# Reading a nanobody interface on a pyridoxamine 5'-phosphate oxidase family protein

Our starting design is a 117-residue nanobody that lays all three CDR loops and part of its framework against its target, a pyridoxamine 5'-phosphate oxidase family protein. Every structure and binding effect here is a computed estimate that experiments would have to confirm.

Target sequence: MMELSDLEGLRLVSVTAALFTHRSDAPELLHVWLRLETTTVVVRDTADWALRITPDEPEESYAMEELGSRVDIVPAPAEVPFVRHVGERLVRVTKGFDAEDPARWVEAEFVFETGRVIAEAFGGDLRLSRGPG

Starting design: EVQLVESGGGLVQTGGSLRLSCTASGSISSFAVIGWYRQVPGTQYELVAGILSNGGINYEDSVKGRFTISRDNAKNTLYLQMNSLKPEDTGMYYCAGWDKFAQSTSWGQGTQVTVSS

Here is the predicted structure of the unmutated complex.
């Protein structure tokens, strides 16, 4: 069973994204995989609006031709906040819980050597942002 | 798996209006995209209008200005208001979407729209 503290001290090697595209619209981020020195984890949200971080490997790209949609599995675009921390060690990972449902894990703060990334499950979406400081 | 059920089709004269509804058995916010597709027998499905989870909306060119897609997340319902209907709008209309959590496509059974001269 993996604990988030098991990731601490590991170097971030690469970031892979699952991007959803419908017709000619801009791609929408679904989730990301963080490849660390000894393990790979997926960072994703769930249908019950919780955050999940578990061991997992990137899948293959696929299309839903009848809808004009596809999911591309690609190296994460530079806009994904984790990308700037490739090569850095993960110093600390902490969980954040919903204020109205304290058992529901909704946030993780990833502290890297040069900055922080916040992952949030919010309203059916995964949100990634740079943290303060 | 979220199921989709359409209603509101029927027979209408050219220039008339119809409002289609699509009710989901679960949260409509699970769909990365949900929309209306139509088919005339013997043809491919054509996207009529779609709405993305971020609120982005697409219309097929021939319906722009005449059709309006909308959703009510509290009621888990998707709507298509169809105005100024033309005979070429005749077809079977399907509500369909891709559930990003189940990673599966859902299709309704369809509702017939027939526009007479």

Numbering runs sequentially along each chain and follows no antibody scheme. In CDR3, W98 lies across the target's strand residues F20, L30, Y62, M64 and V71, while K100 pairs with target D125 and F101 covers the stretch from target D45 to A47. CDR1 meets target F20 and H22, and CDR2 hydrogen-bonds to target D25 and E28. The framework's Y37 and W107 rest against a target helix at L67.

Each variant is built from the best design so far, the reference, and compared with it.

## A32S

If the A32S variant were made, would it lose grip on the target? Yes, its predicted grip loosens sharply. This CDR1 alanine rests against target F20, and with serine the binder cannot be placed reliably. A hydroxyl may be poorly accommodated in these particular surroundings, but there are no new contacts to check that against.

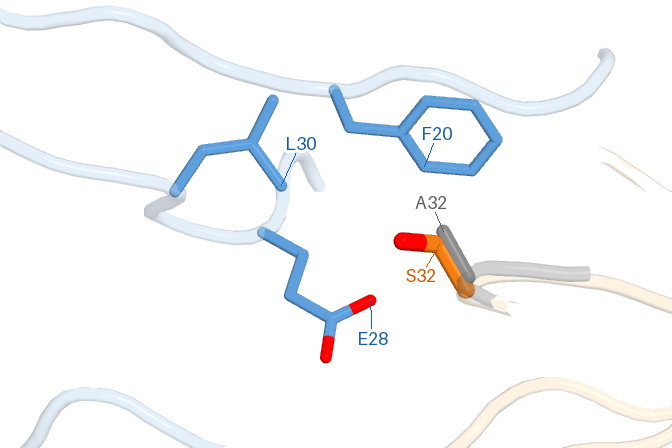
A32S laid onto the earlier design's pose, with the old side chain gray, the new one orange and target F20, E28 and L30 blue. The close-ups each come from a single predicted structure, whose polar contacts are dashed; the discussion ignores those that don't recur across predictions.

## Q103M

Where does Q103M stand relative to the reference? Ahead, by prediction, so we carry it forward. In CDR3, glutamine only grazes target R44, E59 and Y62, and methionine only grazes E59. These contacts do not explain the gain.

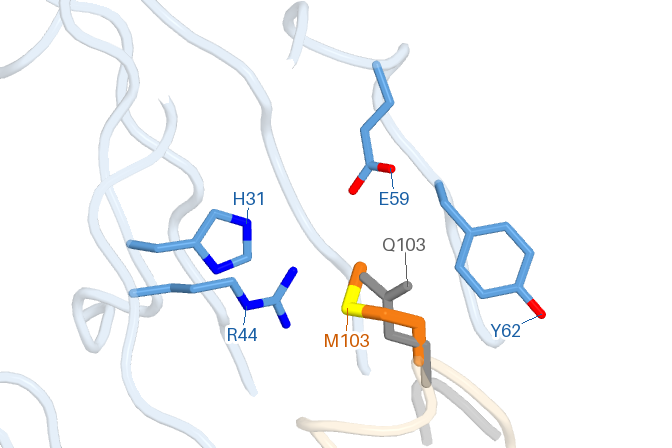
Q103M with target H31, R44, E59 and Y62.

## K100H

How would you describe the impact of K100H on binding? Strongly negative, the prediction says. The CDR3 lysine lies along target L30, forms a salt bridge with D125 and hydrogen-bonds to the backbone of G124. With histidine, no dependable arrangement emerges. Shorter and mostly uncharged, it probably cannot do the same work.

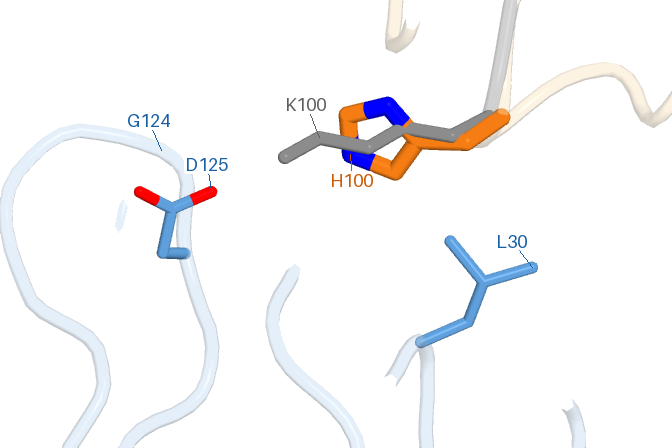
K100H laid onto the earlier design's pose, with target L30, G124 and D125.

## T105G

Should T105G be avoided? Yes, computed binding drops steeply. The CDR3 threonine leans on target L67, while the glycine variant has no trustworthy placement. Glycine removes the side chain and frees the backbone, and either could unsettle the loop.

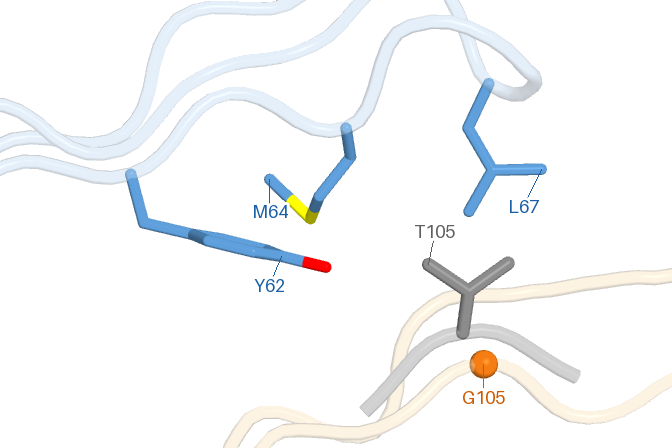
T105G with target Y62, M64 and L67.

## G97A

Would G97A cost the binder some grip? Yes, its modelled grip loosens. Near the base of CDR3, glycine and alanine both just brush target L67, so the contacts offer no explanation.

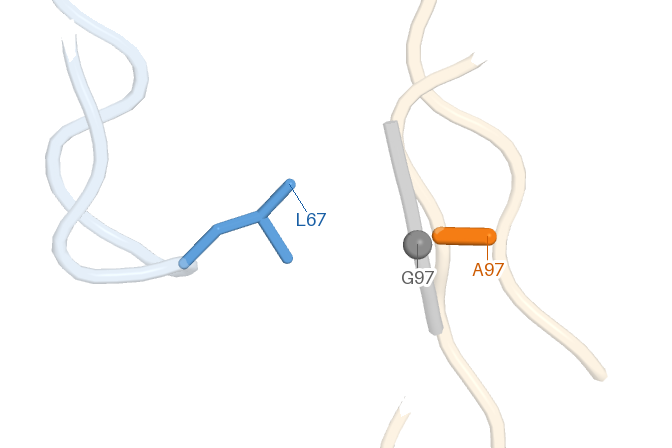
G97A beside target L67.

## W98F

Can you tell me where W98F stands? Ahead of the reference in predicted binding, so it joins Q103M. Phenylalanine keeps the tryptophan's contacts with target F20, M64 and V71 but gives up L30.

Now watch the rest of CDR3. M103 settles against target L30 and H31, the backbone of F101 gains a hydrogen bond to target R44, and T105 leaves target L67. The smaller ring seems to let its neighbours seat better while still filling the hydrophobic centre.

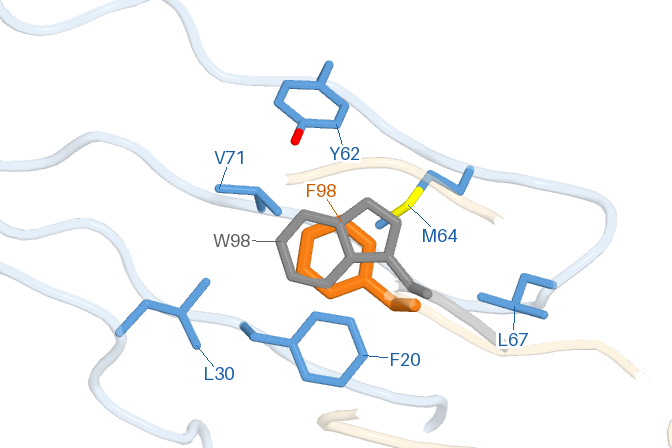
W98F among target F20, L30, Y62, M64, L67 and V71.

## M103T

What impact would you expect from M103T? A heavily negative one, as computed. By now methionine contacts target L30, H31 and V71, and its backbone hydrogen-bonds to Y62. Threonine merely skims R44 and Y62, and the binder's F101 loses its bond to target R44. A short, branched side chain apparently cannot reach the surface that methionine covers.

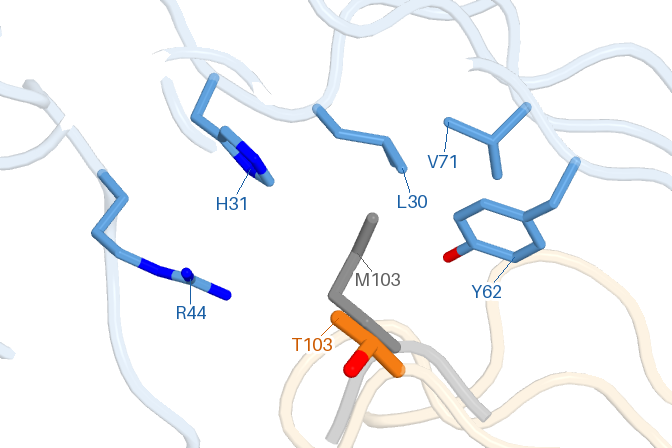
M103T with target L30, H31, R44, Y62 and V71.

## F101S

Is F101S an edit to avoid? Yes, predicted binding falls. Serine keeps the backbone hydrogen bond to target R44 and the contact with A47, but lets go of D45, T46 and G124. Because the bond survives, we can infer that the ring's broad coverage has value of its own.

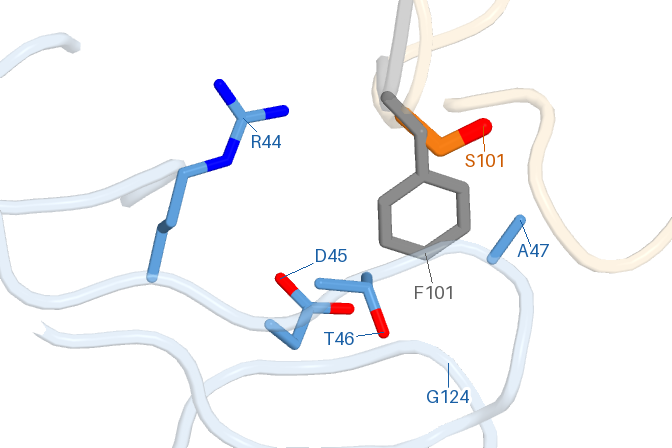
F101S with target R44, D45, T46, A47 and G124.

## S29T

If we made S29T, would the grip slacken? No, it is expected to stay about the same, and the reference stands. This CDR1 serine lightly touches target W49, and threonine adds only a faint touch on G124. An extra methyl at the rim seems to matter little.

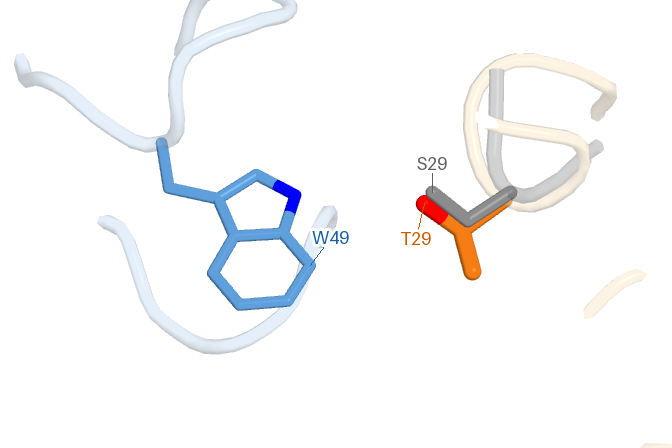
S29T beside target W49.

## V33R

Where would you place V33R against the reference? Behind it in modelled binding. Arginine keeps the CDR1 valine's contacts with target F20 and H22 and adds a hydrogen bond to H22. However, the binder's L47 parts from target R23, its L52 from H22, and its N58 from D25. The new bond probably fails to repay that disturbance.

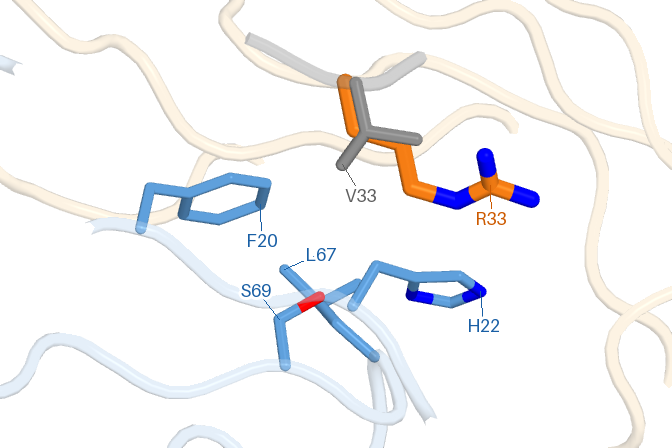
V33R with target F20, H22, L67 and S69.

## F98L

How does F98L affect binding? Very negatively, by prediction. Leucine still touches target F20 and M64, but trades V71 for Y62, A63, S69 and R70. The whole binder shifts, and its Y37 loses the hydrogen bond to the backbone of target L67. Since tryptophan and phenylalanine both support the original placement, a flat aromatic ring appears to matter beyond hydrophobicity alone.

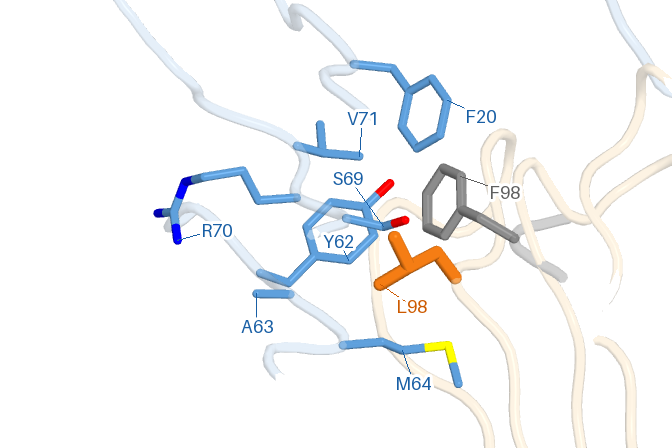
F98L with target F20, Y62, A63, M64, S69, R70 and V71.

## A32T

Should we steer clear of A32T? Yes, computed binding declines. Threonine still meets target F20, but the binder's K100 loses target L30 and a salt bridge it has by now formed with E28, and its F101 loses target G124. A branched side chain in CDR1 may be nudging CDR3 out of position.

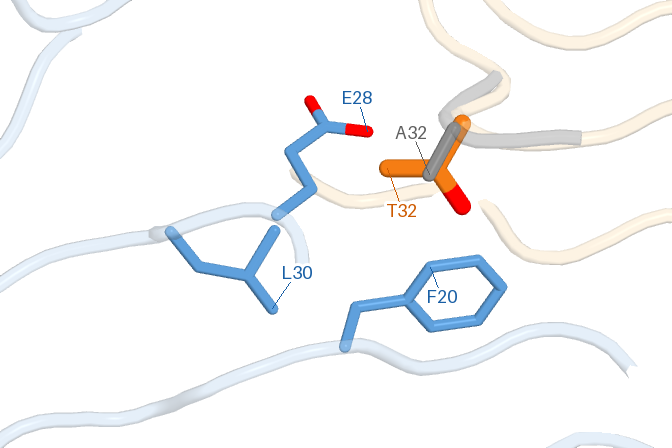
A32T with target F20, E28 and L30.

## L52F and M103F

Would a variant with both L52F and M103F lose grip? Yes, a great deal of its predicted grip. In CDR2, F52 keeps target H22 but drops D25. In CDR3, F103 keeps target H31 and V71 and adds E59, but loses L30 and the backbone bond to Y62. Rigid rings may fit these sites poorly, though we cannot divide the blame between them.

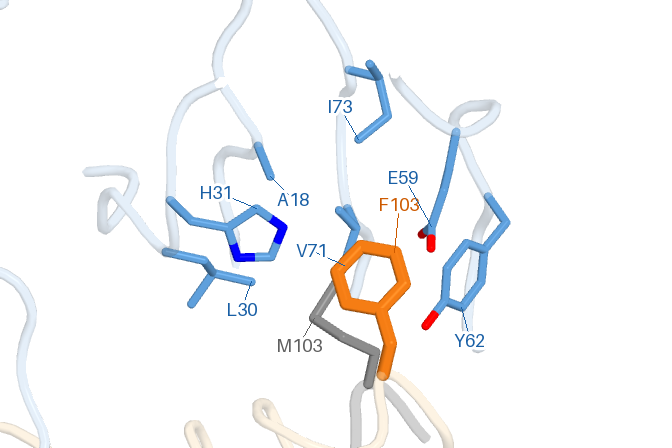
M103F with target A18, L30, H31, E59, Y62, V71 and I73.

## L52Y

Where does L52Y fall relative to the reference? Behind, as modelled. Tyrosine stays against target H22 and swaps leucine's packing with D25 for a hydrogen bond. The binder's N58 loses its own bond to D25, so the hydroxyl may simply displace an existing partner. A new bond from binder S29 to target W49 does not rescue the variant.

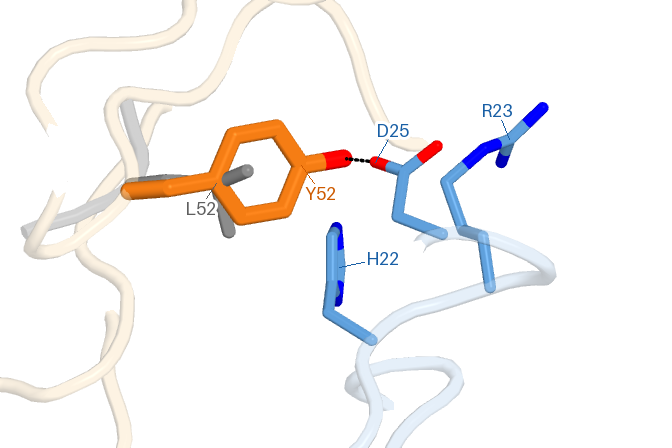
L52Y with target H22, R23 and D25.

## G97A alongside F98

What is the impact of G97A now that its neighbour is phenylalanine? Negative again, by prediction. Both residues still only graze target L67. Perhaps the loop needs glycine's small size or backbone freedom, which the contacts cannot tell us.

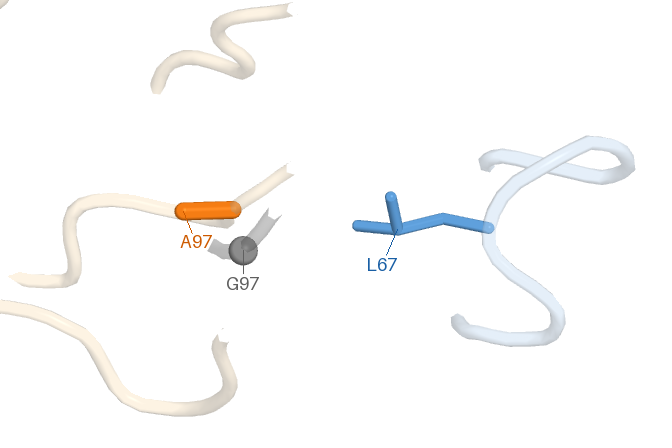
G97A with target L67.

## A96T

Should A96T be avoided? Yes, expected binding plunges. At the base of CDR3, alanine scarcely reaches target L67, whereas threonine presses against it. The binder's T105 meanwhile moves from target M64 to L67. Added bulk here plausibly alters how the whole loop sits.

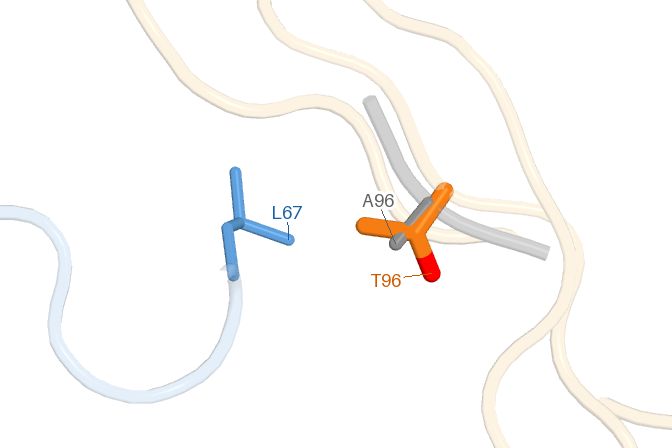
A96T beside target L67.

## A32S and V33F

If A32S and V33F were made together, would the binder lose grip? No, its predicted grip tightens, and both are carried forward. S32 keeps target F20 and adds a hydrogen bond to E28. F33 meets target F20 and H22 as valine does, with a ring that may suit those aromatic partners, although the binder's L52 loses H22.

Recall that A32S alone fares very badly in the starting design. Here it has F33, F98 and M103 for company, and V33F is never tried alone, so the credit belongs to the pair in this setting.

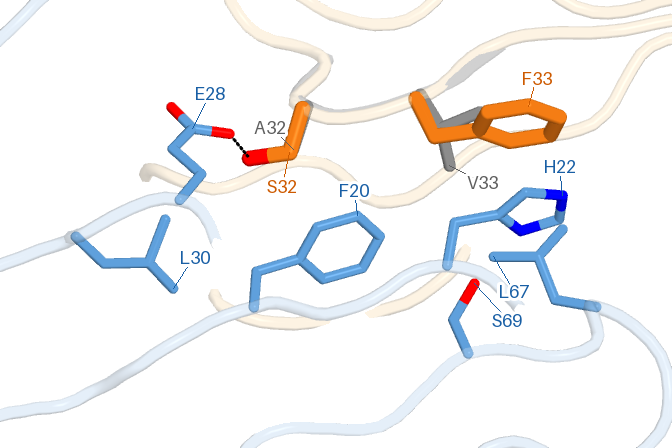
A32S and V33F with target F20, H22, E28, L30, L67 and S69.

## F101L and T105Y

Where does the variant with F101L and T105Y stand? Far behind the reference in computed binding. Leucine keeps most of the phenylalanine's contacts but loses target G124. Tyrosine keeps target M64, adds L67 and hydrogen-bonds to S69. Elsewhere, binder F98 loses target L30 and binder W107 loses target E66. Lost coverage at 101, crowding at 105, or both could be responsible.

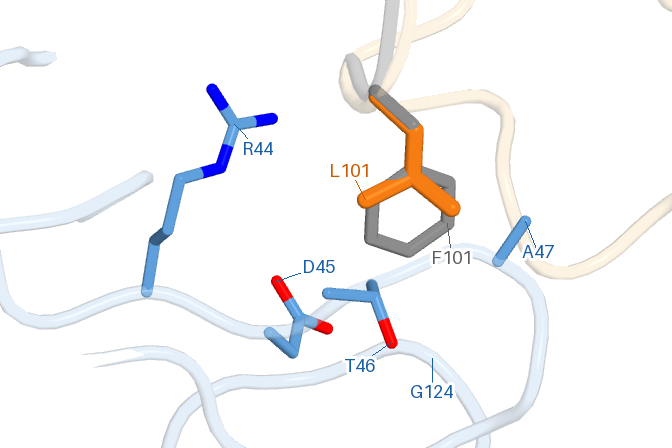
F101L with target R44, D45, T46, A47 and G124.

## What this target wants from a binder

The best design carries A32S, V33F, W98F and Q103M. It is predicted to bind far better than the start, with a confidently modelled interface.

Final design: EVQLVESGGGLVQTGGSLRLSCTASGSISSFSFIGWYRQVPGTQYELVAGILSNGGINYEDSVKGRFTISRDNAKNTLYLQMNSLKPEDTGMYYCAGFDKFAMSTSWGQGTQVTVSS

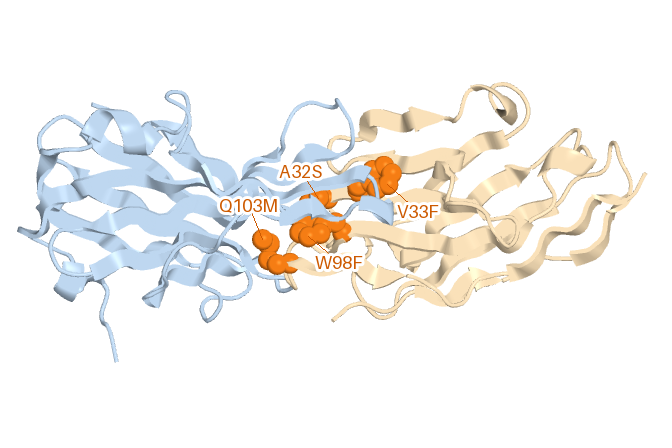
The final complex, with the target pale blue, the binder pale orange and the side chains that differ from the start as orange spheres.

The predictions favor an interface carried by CDR3. They prefer an aromatic ring at binder position 98, phenylalanine over tryptophan, against target F20, L30, M64 and V71. Around it they favor lysine at 100 to reach target E28 and D125, a broad ring at 101 over target D45 to A47 and G124, and a long, flexible methionine at 103 against target L30 and H31.

In CDR1, they favor serine at 32 together with phenylalanine at 33, facing target F20, H22 and E28. The best design also retains L52, S53 and N58 against the target's acidic D25 and E28, and the framework's Y37, Y45 and W107 lie along the target helix at E66 and L67.

They disfavor added bulk at binder positions 96 and 97, threonine at 32, arginine at 33, tyrosine at 52 and leucine at 98. They also penalize histidine at 100, serine at 101, threonine at 103 and glycine at 105. Several variants gain a hydrogen bond and still fall behind, so judge each edit by what happens to its neighbours as well.